The binder, an antibody Fv, covers a largely helical surface and adjoining loops on a DUF4348 domain-containing protein from Segetibacter. Every structure and outcome here comes from computation, and none from a binding measurement.

Target sequence: MEPLFEAKALYENEYVLYNIYRIERERYKAELIVNDDEEDKTTAPKELFVTKKNGKWHIEDSTFNELGLTLGIEIDAFNNGYGALLGRIGVT

Starting design: VH: EVQLVESGGGLIQPGGSLRLSCAASGLTFSNYAFHWVRQAPGKGLEWVSVLNKEDDTDYADSVKGRFTISRNNSKNTLYLQMNSLRAEDTAIYYCARYDNTDQPSWGQGTLVTVSS VL: DIQMTQSPSSVSASVGDRVTITCRASQGISFFLAWYQQKPGKAPQLLIYAADDLASGVPPRFSGSGSGTDFTLTITSLQPEDFASYYCQQFYSSSPFTFGGGTKVEIK

Folding the sequences together gives this model.
């Protein structure tokens, strides 16, 4: 399955990248993108699930609420066609 | 090249209805999100409505319940049904195609004038 | 809804001048801000995306800055083709995607 797009978020003062997949109509999986050289240096979750209910994003693991909300906002931008306005979607 | 051409504007009395069309060429219509943005004469831009990539729709509060965005993919055409028109709806209406990989494309606009 | 307050509403300037335009969001919008240029009788064109990145073909005299709530568009040496109206737009929420009130840059 190809990702919908690549999202970027700030997590613990470090930018992290996620491949975003739609797994259900309102539910998405984010998969951390790491390179071989830095795989063991990040504390970001390897995967995260976010769901949009009643116009609000819900993060299944509440430990990562801020990260999940950021990813949700990028998913909103993508679905509204604003992915190129984020810069990294239009270049990746 | 993507081209968008709006039509259906004109002069209408308050309370009337108009349907705007936006014909698209140079694209596979179902791959994009489409927006309507309006501009009253001599004024700024106002976002009106979106039909997103999943066919979900939303509207500015000022038009919610009166305007309906829709599309016909086989005709590569976007529509804005405008009901219960008011003087403050007077504007040039632009359709805009937003692409997640490229700059947006905008039409040239169609003028709607709501006046007694 | 997120309100975008843009200033000034107009500015008179000469070729070669430095022009600064600001937008303030009513809540934090991170870098989810775009700037558009609109010439008379034309549709807007994307100028700046992601608050500070130049759209394709935009000359380097244009720059964007800011994050969170306060954003600035700067033209470092105004050219004749830069006399136009400029708008910011936030796209942080799912909708509405509100614009600033606009800034008209006029020749002095």
């Amino acid at each position: 399955m190809e990702p919908l797009f690549e999202a970027k978020a700030l997590y613990e003062n470090e930018y992290v990248l996620y491949n975003i997949y739609r797994i259900e109509r309102e539910r998405y999986k984010a998969e951390l993108i790491v390179n071989d050289d830095e795989e063991d240096k990040t504390t970001a979750p390897k995967e995260l699930f976010v769901t949009k209910k009643n116009g609000k994003w819900h993060i299944e693991d509440s430990t990562f609420n801020e990260l999940g909300l950021t990813l949700g906002i990028e998913i909103d931008a993508f679905n509204n066609g604003y992915g190129a306005l984020l810069g990294r979607i239009g270049v990746t | 090249e993507v081209q968008l051409v709006e039509s259906g504007g004109g002069l209408i009395q308050p309370g009337g209805s108009l349907r705007l069309s936006c014909a698209a060429s140079g694209l596979t219509f179902s791959n994009y999100a489409f927006h309507w943005v309006r501009q009253a004469p001599g004024k700024g831009l106002e976002w009106v409505s979106v039909l997103n990539k999943e066919d979900d729709t939303d509207y500015a509060d000022s038009v919610k319940g009166r305007f309906t965005i829709s599309r016909n993919n086989s005709k590569n055409t976007l529509y804005l049904q405008m009901n219960s028109l008011r003087a403050e709806d007077t504007a040039i209406y632009y359709c805009a195609r937003y692409d997640n990989t490229d700059q947006p494309s905008w039409g040239q606009g169609t003028l709607v004038t709501v006046s007694s | 809804d997120i309100q975008m307050t843009q200033s000034p509403s107009s500015v008179s300037a000469s070729v070669g001048d430095r022009v600064t335009i600001t937008c303030r969001a009513s809540q934090g919008i991170s870098f989810f801000l775009a700037w558009y240029q609109q010439k008379p009788g034309k549709a807007p064109q994307l100028l700046i995306y992601a608050a500070d990145d130049l759209a394709s073909g935009v000359p380097p005299r244009f720059s964007g800055s800011g994050s969170g709530t306060d954003f600035t568009l700067t033209i470092t040496s105004l050219q004749p083709e830069d006399f136009a109206s400029y708008y910011c737009q936030q796209f942080y929420s799912s909708s509405p995607f509100t614009f600033g009130g606009g800034t008209k840059v006029e020749i002095k």

Numbering is sequential along each chain and follows no antibody scheme. Each candidate is compared with the parent, the best design so far.

## Candidate 1

What happens with heavy-chain V50S and N100S plus light-chain F31I and A50S?

Prediction: The candidate ranks lower and is discarded. In CDR-H3, heavy-chain S100 loses asparagine's hydrogen bonds to the backbone of target F78 and G83. Light-chain S50 gives up a backbone hydrogen bond with target L85, while light-chain I31 reaches target K8 and Y15. The whole pose shifts, so blame cannot be assigned to one mutation.

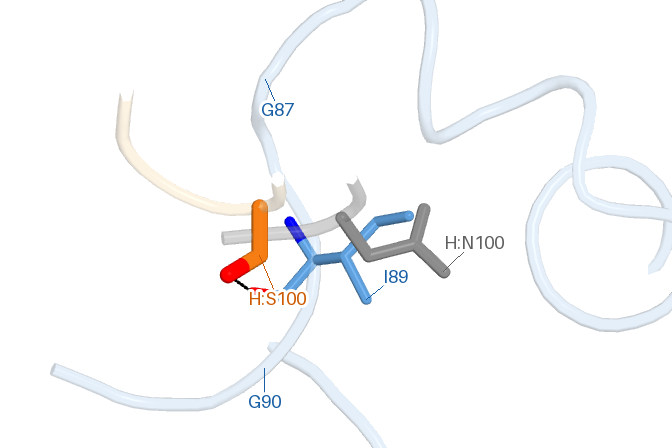
Heavy-chain N100S near target G87, I89 and G90, with the parent overlaid on the new pose (old side chain gray, new orange, target blue). Dashes in these pictures mark polar contacts in a single prediction; the discussion ignores those that don't recur across predictions.

## Candidate 2

How do light-chain F31W and Y92V fare?

Prediction: The pair is predicted to be neutral, and the parent stays. The larger CDR-L1 ring lies against target K8, A9 and Y15, and the CDR-L3 valine preserves contact with target I73. Reaching additional residues does not guarantee a gain.

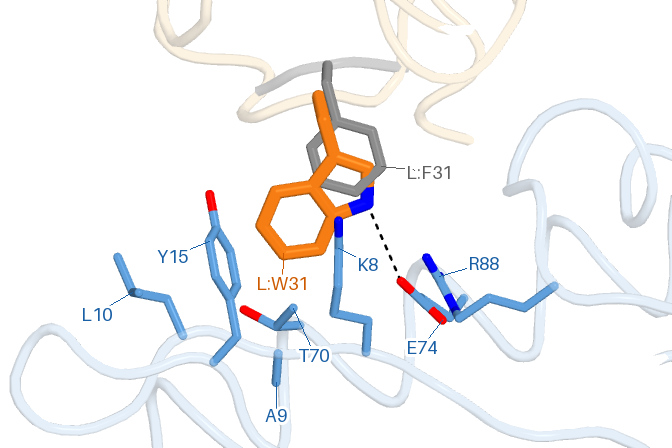
Light-chain F31W with target K8, A9 and Y15.

## Candidate 3

What does heavy-chain N100L do alone?

Prediction: It is predicted to be tolerated, but is not kept. Leucine cannot make the amide's hydrogen bonds and only grazes target A84 and R88. Those bonds appear dispensable, or are offset by new contacts elsewhere.

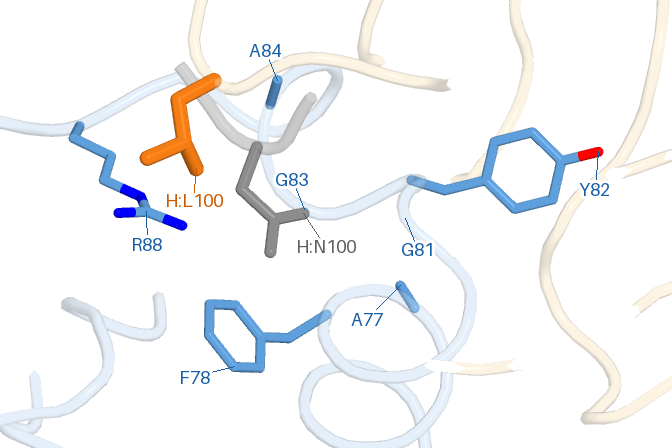
Heavy-chain N100L with target F78, G83, A84 and R88.

## Candidate 4

What is the effect of heavy-chain Y98K with N100F?

Prediction: The predicted effect is negative, so the parent remains. Within CDR-H3, lysine keeps tyrosine's contacts with target G81 and Y82 but loses target L85. Phenylalanine rests against target F5, F78 and Y82, while light-chain contacts with target L85, L86 and G87 are lost. Poorer packing along that nonpolar stretch may outweigh the gains.

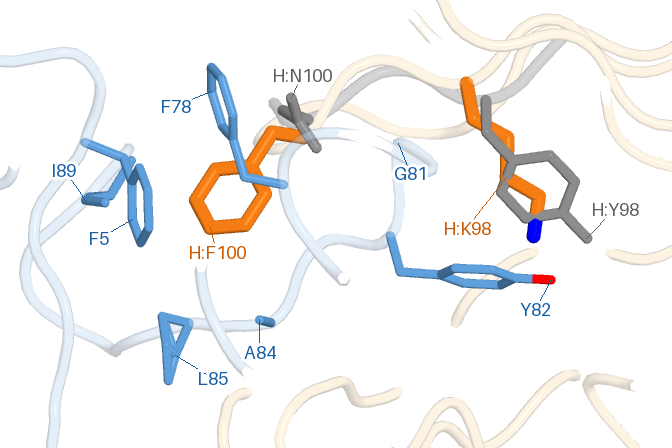
Heavy-chain Y98K and N100F with target F5, F78, Y82 and L85.

## Candidate 5

Where does heavy-chain T101S with light-chain Y49W rank?

Prediction: It ranks higher and becomes the parent. The light-chain framework tryptophan meets target Y82 and G83, where tyrosine meets target L85 and G87. Heavy-chain S101 has no persistent contact, but neighboring heavy-chain N100 gains hydrogen bonds to the backbone of target G81 and Y82 while losing that to G83. Either mutation could be responsible.

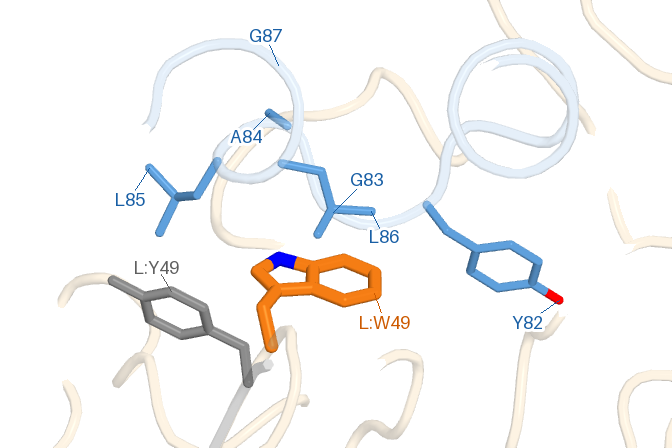
Light-chain Y49W with target Y82 through G87.

## Candidate 6

What follows from light-chain S94G?

Prediction: This mutation is predicted to be deleterious and is dropped. The CDR-L3 serine only brushes target D76, yet with glycine the pose moves and heavy-chain D56 loses its salt bridge to target R25. Glycine's flexibility may unsettle a loop that helps position the binder.

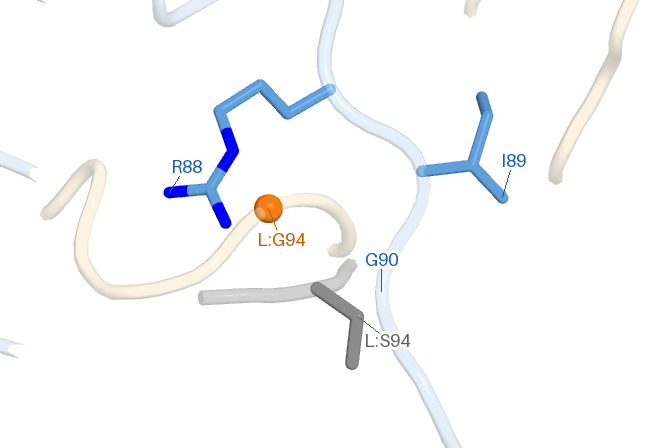
Light-chain S94G near target R88, I89 and G90, with the parent overlaid on the new pose.

## Candidate 7

How does heavy-chain E54Q compare with its parent?

Prediction: The predicted effect is positive, and the mutation is carried forward. This CDR-H2 position surrenders a salt bridge to target R22 but still lies against it, and gains hydrogen bonds with target R25, Y28 and N79. An amide both donates and accepts hydrogen bonds, which plausibly suits this polar patch better than a carboxylate does.

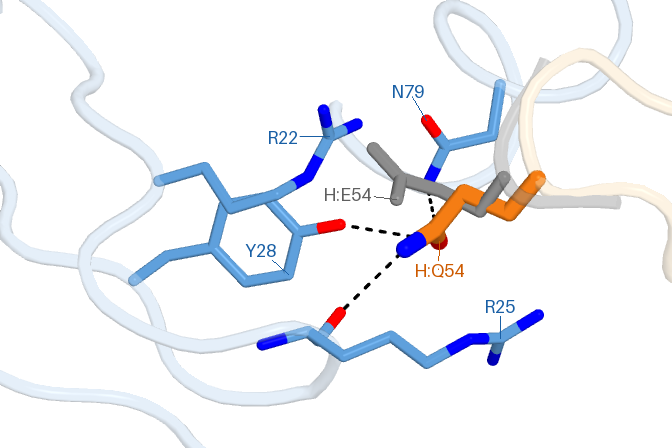
Heavy-chain E54Q with target R22, R25, Y28 and N79.

## Candidate 8

What comes of heavy-chain N52D and K53I with light-chain W49Y and S95P?

Prediction: The set is predicted to be beneficial and defines the new parent. Heavy-chain I53 retains contact with target F78 and a backbone hydrogen bond with target N79, while heavy-chain D52 loosens contact with target N79 and N80. Restored light-chain Y49 returns to target L85 and G87. Light-chain P95 skims target N80 and may stiffen CDR-L3. The pose also changes, and no mutation can take sole credit.

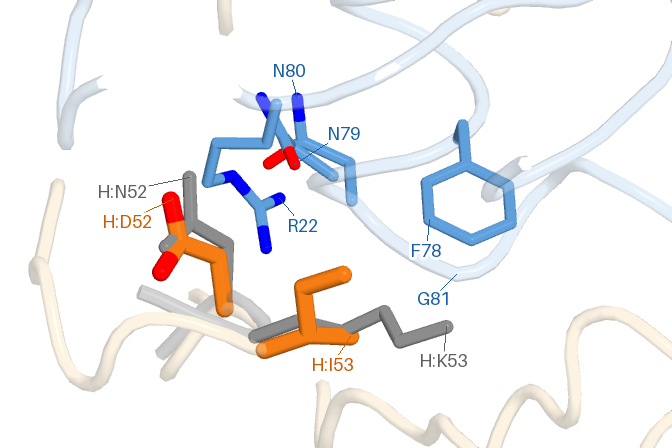
Heavy-chain K53I and N52D with target F78, N79 and N80.

## Candidate 9

Does heavy-chain Y98F change the ranking?

Prediction: The candidate ranks about level, leaving the parent in place. Without its hydroxyl, the ring still contacts target Y82, and heavy-chain D99 takes over contact with target G81. The hydroxyl therefore seems unnecessary.

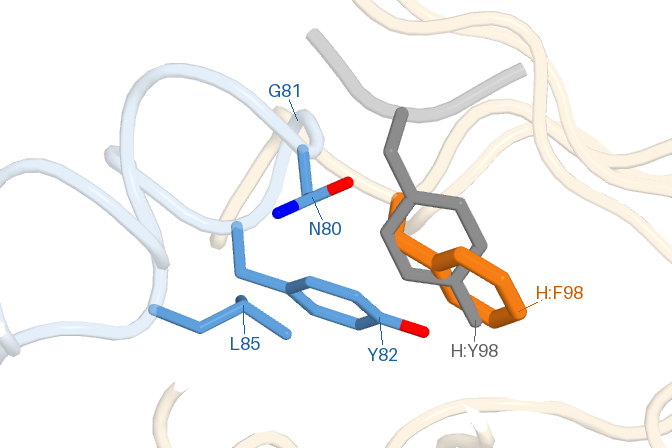
Heavy-chain Y98F with target G81, Y82 and L85.

## Candidate 10

What if heavy-chain A33S and Y98F accompany light-chain Y49W and Y92F?

Prediction: The combination is predicted to be severely damaging and is rejected. In CDR-H1, heavy-chain S33 gains a hydrogen bond to the backbone of target N80, but heavy-chain H35 loses its own bond there and its contact with target Y82. Light-chain W49 meets target Y82 and L85, and light-chain F92 stays on target I73. Disturbing the histidine may be costly, though the cause is not isolated.

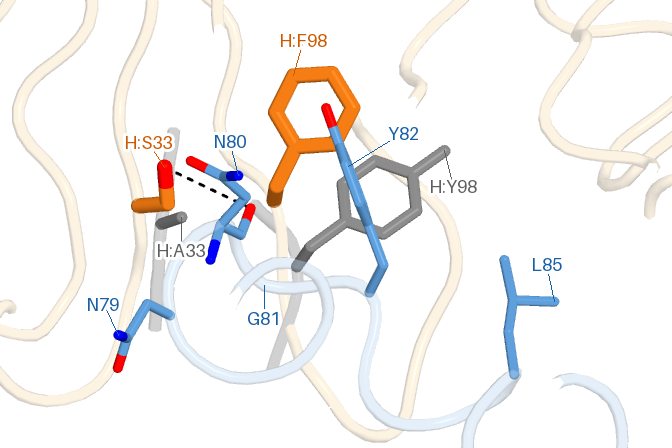
Heavy-chain Y98F and A33S with target N80, G81 and Y82.

## Candidate 11

What does heavy-chain Q54E do in the current parent?

Prediction: It ranks lower, so glutamine stays. Glutamate restores the salt bridge to target R22 but loses packing and a hydrogen bond with target R25. As in candidate 7, the neutral amide is favored, even beside arginines.

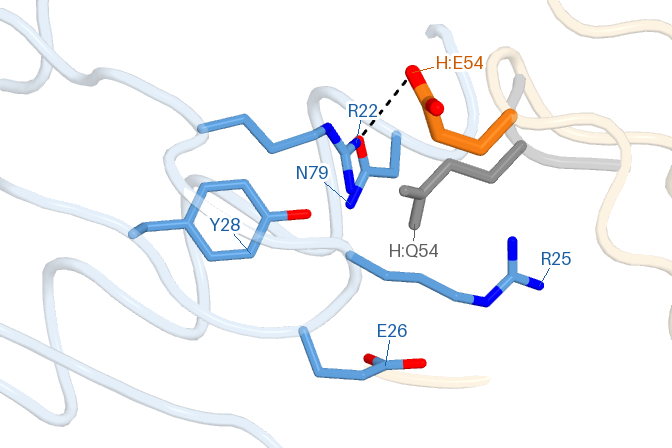
Heavy-chain Q54E with target R22, R25 and E26.

## Candidate 12

How do heavy-chain V50R and D52L fare with light-chain F32N and S94G?

Prediction: The predicted effect is strongly negative, and none is kept. No reliable pose emerges, so new contacts cannot explain the result. In the parent, light-chain F32 covers target I73, E74, A77 and L86, and losing that ring may contribute.

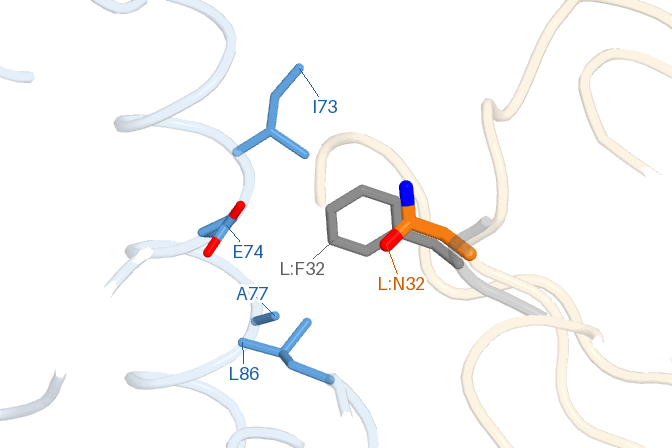
Light-chain F32N overlaid on the parent's pose, with target I73, E74, A77 and L86.

## Candidate 13

What results from heavy-chain I53V with light-chain F32V?

Prediction: The pair is predicted to be deleterious, and the parent stands. Heavy-chain V53 preserves isoleucine's contacts with target F78 and N79. Light-chain V32 reaches only target L86, losing the helix residues I73, E74 and A77, which makes the smaller CDR-L1 side chain the likelier cause.

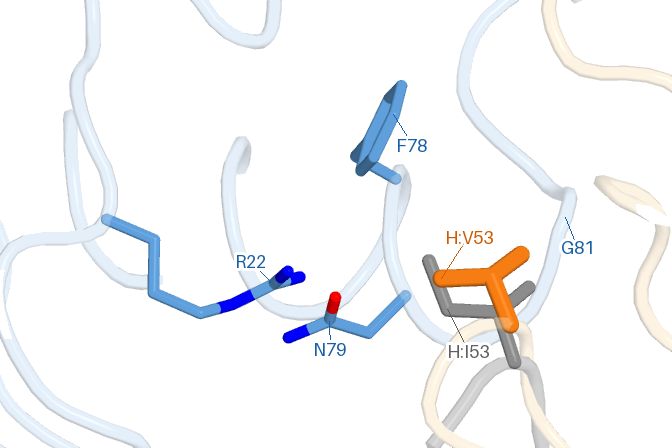
Heavy-chain I53V with target F78 and N79.

## Candidate 14

Where does heavy-chain Q54F rank when joined by light-chain F31L, F91A and F97G?

Prediction: This candidate ranks lower and is set aside. Heavy-chain F54 lies against target L4, R22 and N79 without glutamine's hydrogen bonds. Light-chain L31 loses target L86 and R88, light-chain A91 loses target L85, and light-chain G97 loses target N80 and hardly reaches Y82. Both polar and aromatic losses may matter.

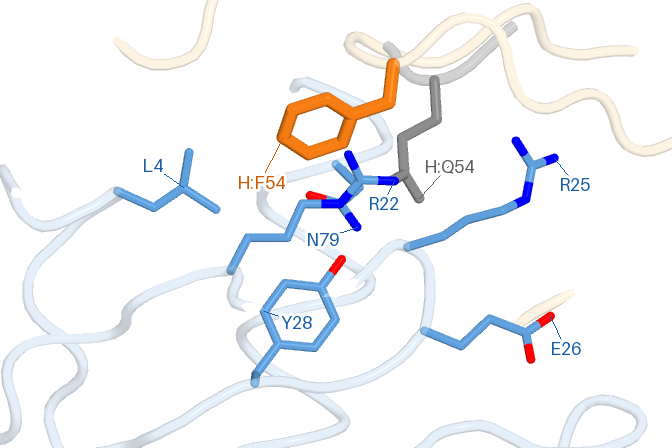
Heavy-chain Q54F with target L4, R22, R25 and N79.

## Candidate 15

What about light-chain F91L alone?

Prediction: Its predicted effect is negative, and phenylalanine is retained. Both CDR-L3 side chains contact target Y82 and L85, so contacts alone do not explain the difference. A flat ring may fit more closely than branched leucine.

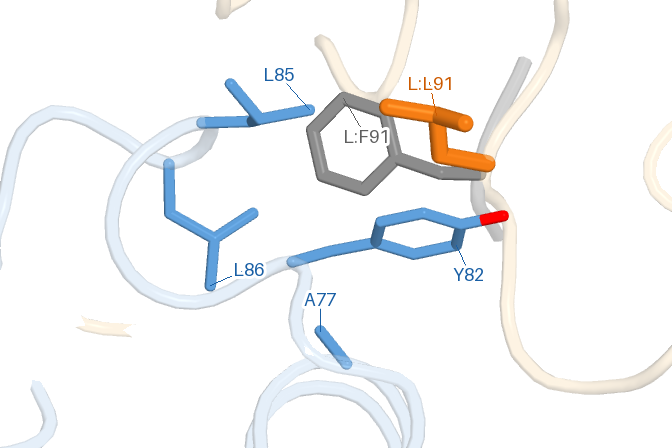
Light-chain F91L with target A77, Y82, L85 and L86.

## What the target wants

The best design is candidate 8, which ranks far higher than the start and has a confidently predicted interface. It carries heavy-chain N52D, K53I, E54Q and T101S, plus light-chain S95P.

Final design: VH: EVQLVESGGGLIQPGGSLRLSCAASGLTFSNYAFHWVRQAPGKGLEWVSVLDIQDDTDYADSVKGRFTISRNNSKNTLYLQMNSLRAEDTAIYYCARYDNSDQPSWGQGTLVTVSS VL: DIQMTQSPSSVSASVGDRVTITCRASQGISFFLAWYQQKPGKAPQLLIYAADDLASGVPPRFSGSGSGTDFTLTITSLQPEDFASYYCQQFYSSPPFTFGGGTKVEIK

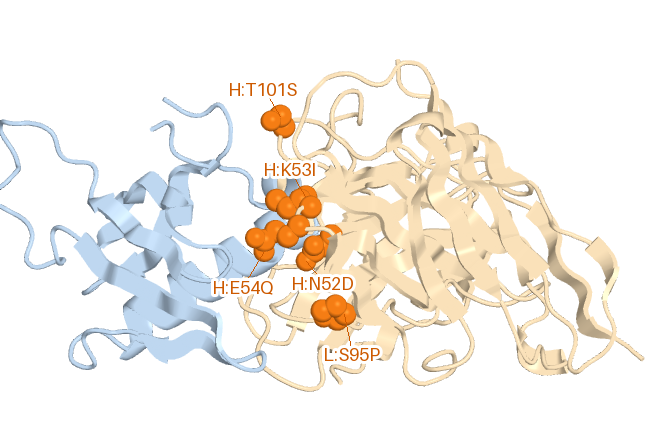
The final complex, with the target pale blue, the binder pale orange and side chains that differ from the start as orange spheres.

The predictions favor aromatic side chains over the target's helices: light-chain F32 on target I73, E74, A77 and L86, light-chain F91 on target Y82 and L85, and tyrosine or phenylalanine at heavy-chain 98 on target Y82. Beside target R22 and R25, they favor glutamine over glutamate at heavy-chain 54.

The preferred model also holds target N80 with heavy-chain A33 and H35 and light-chain F97, and target F78 with heavy-chain I53, though their individual contributions are untested. Heavy-chain 100 accepts leucine as well as asparagine. The predictions argue against shrinking the rings at light-chain 32 and 91, placing glycine at light-chain 94, or trading a hydrogen-bonding amide for a salt bridge to target R22.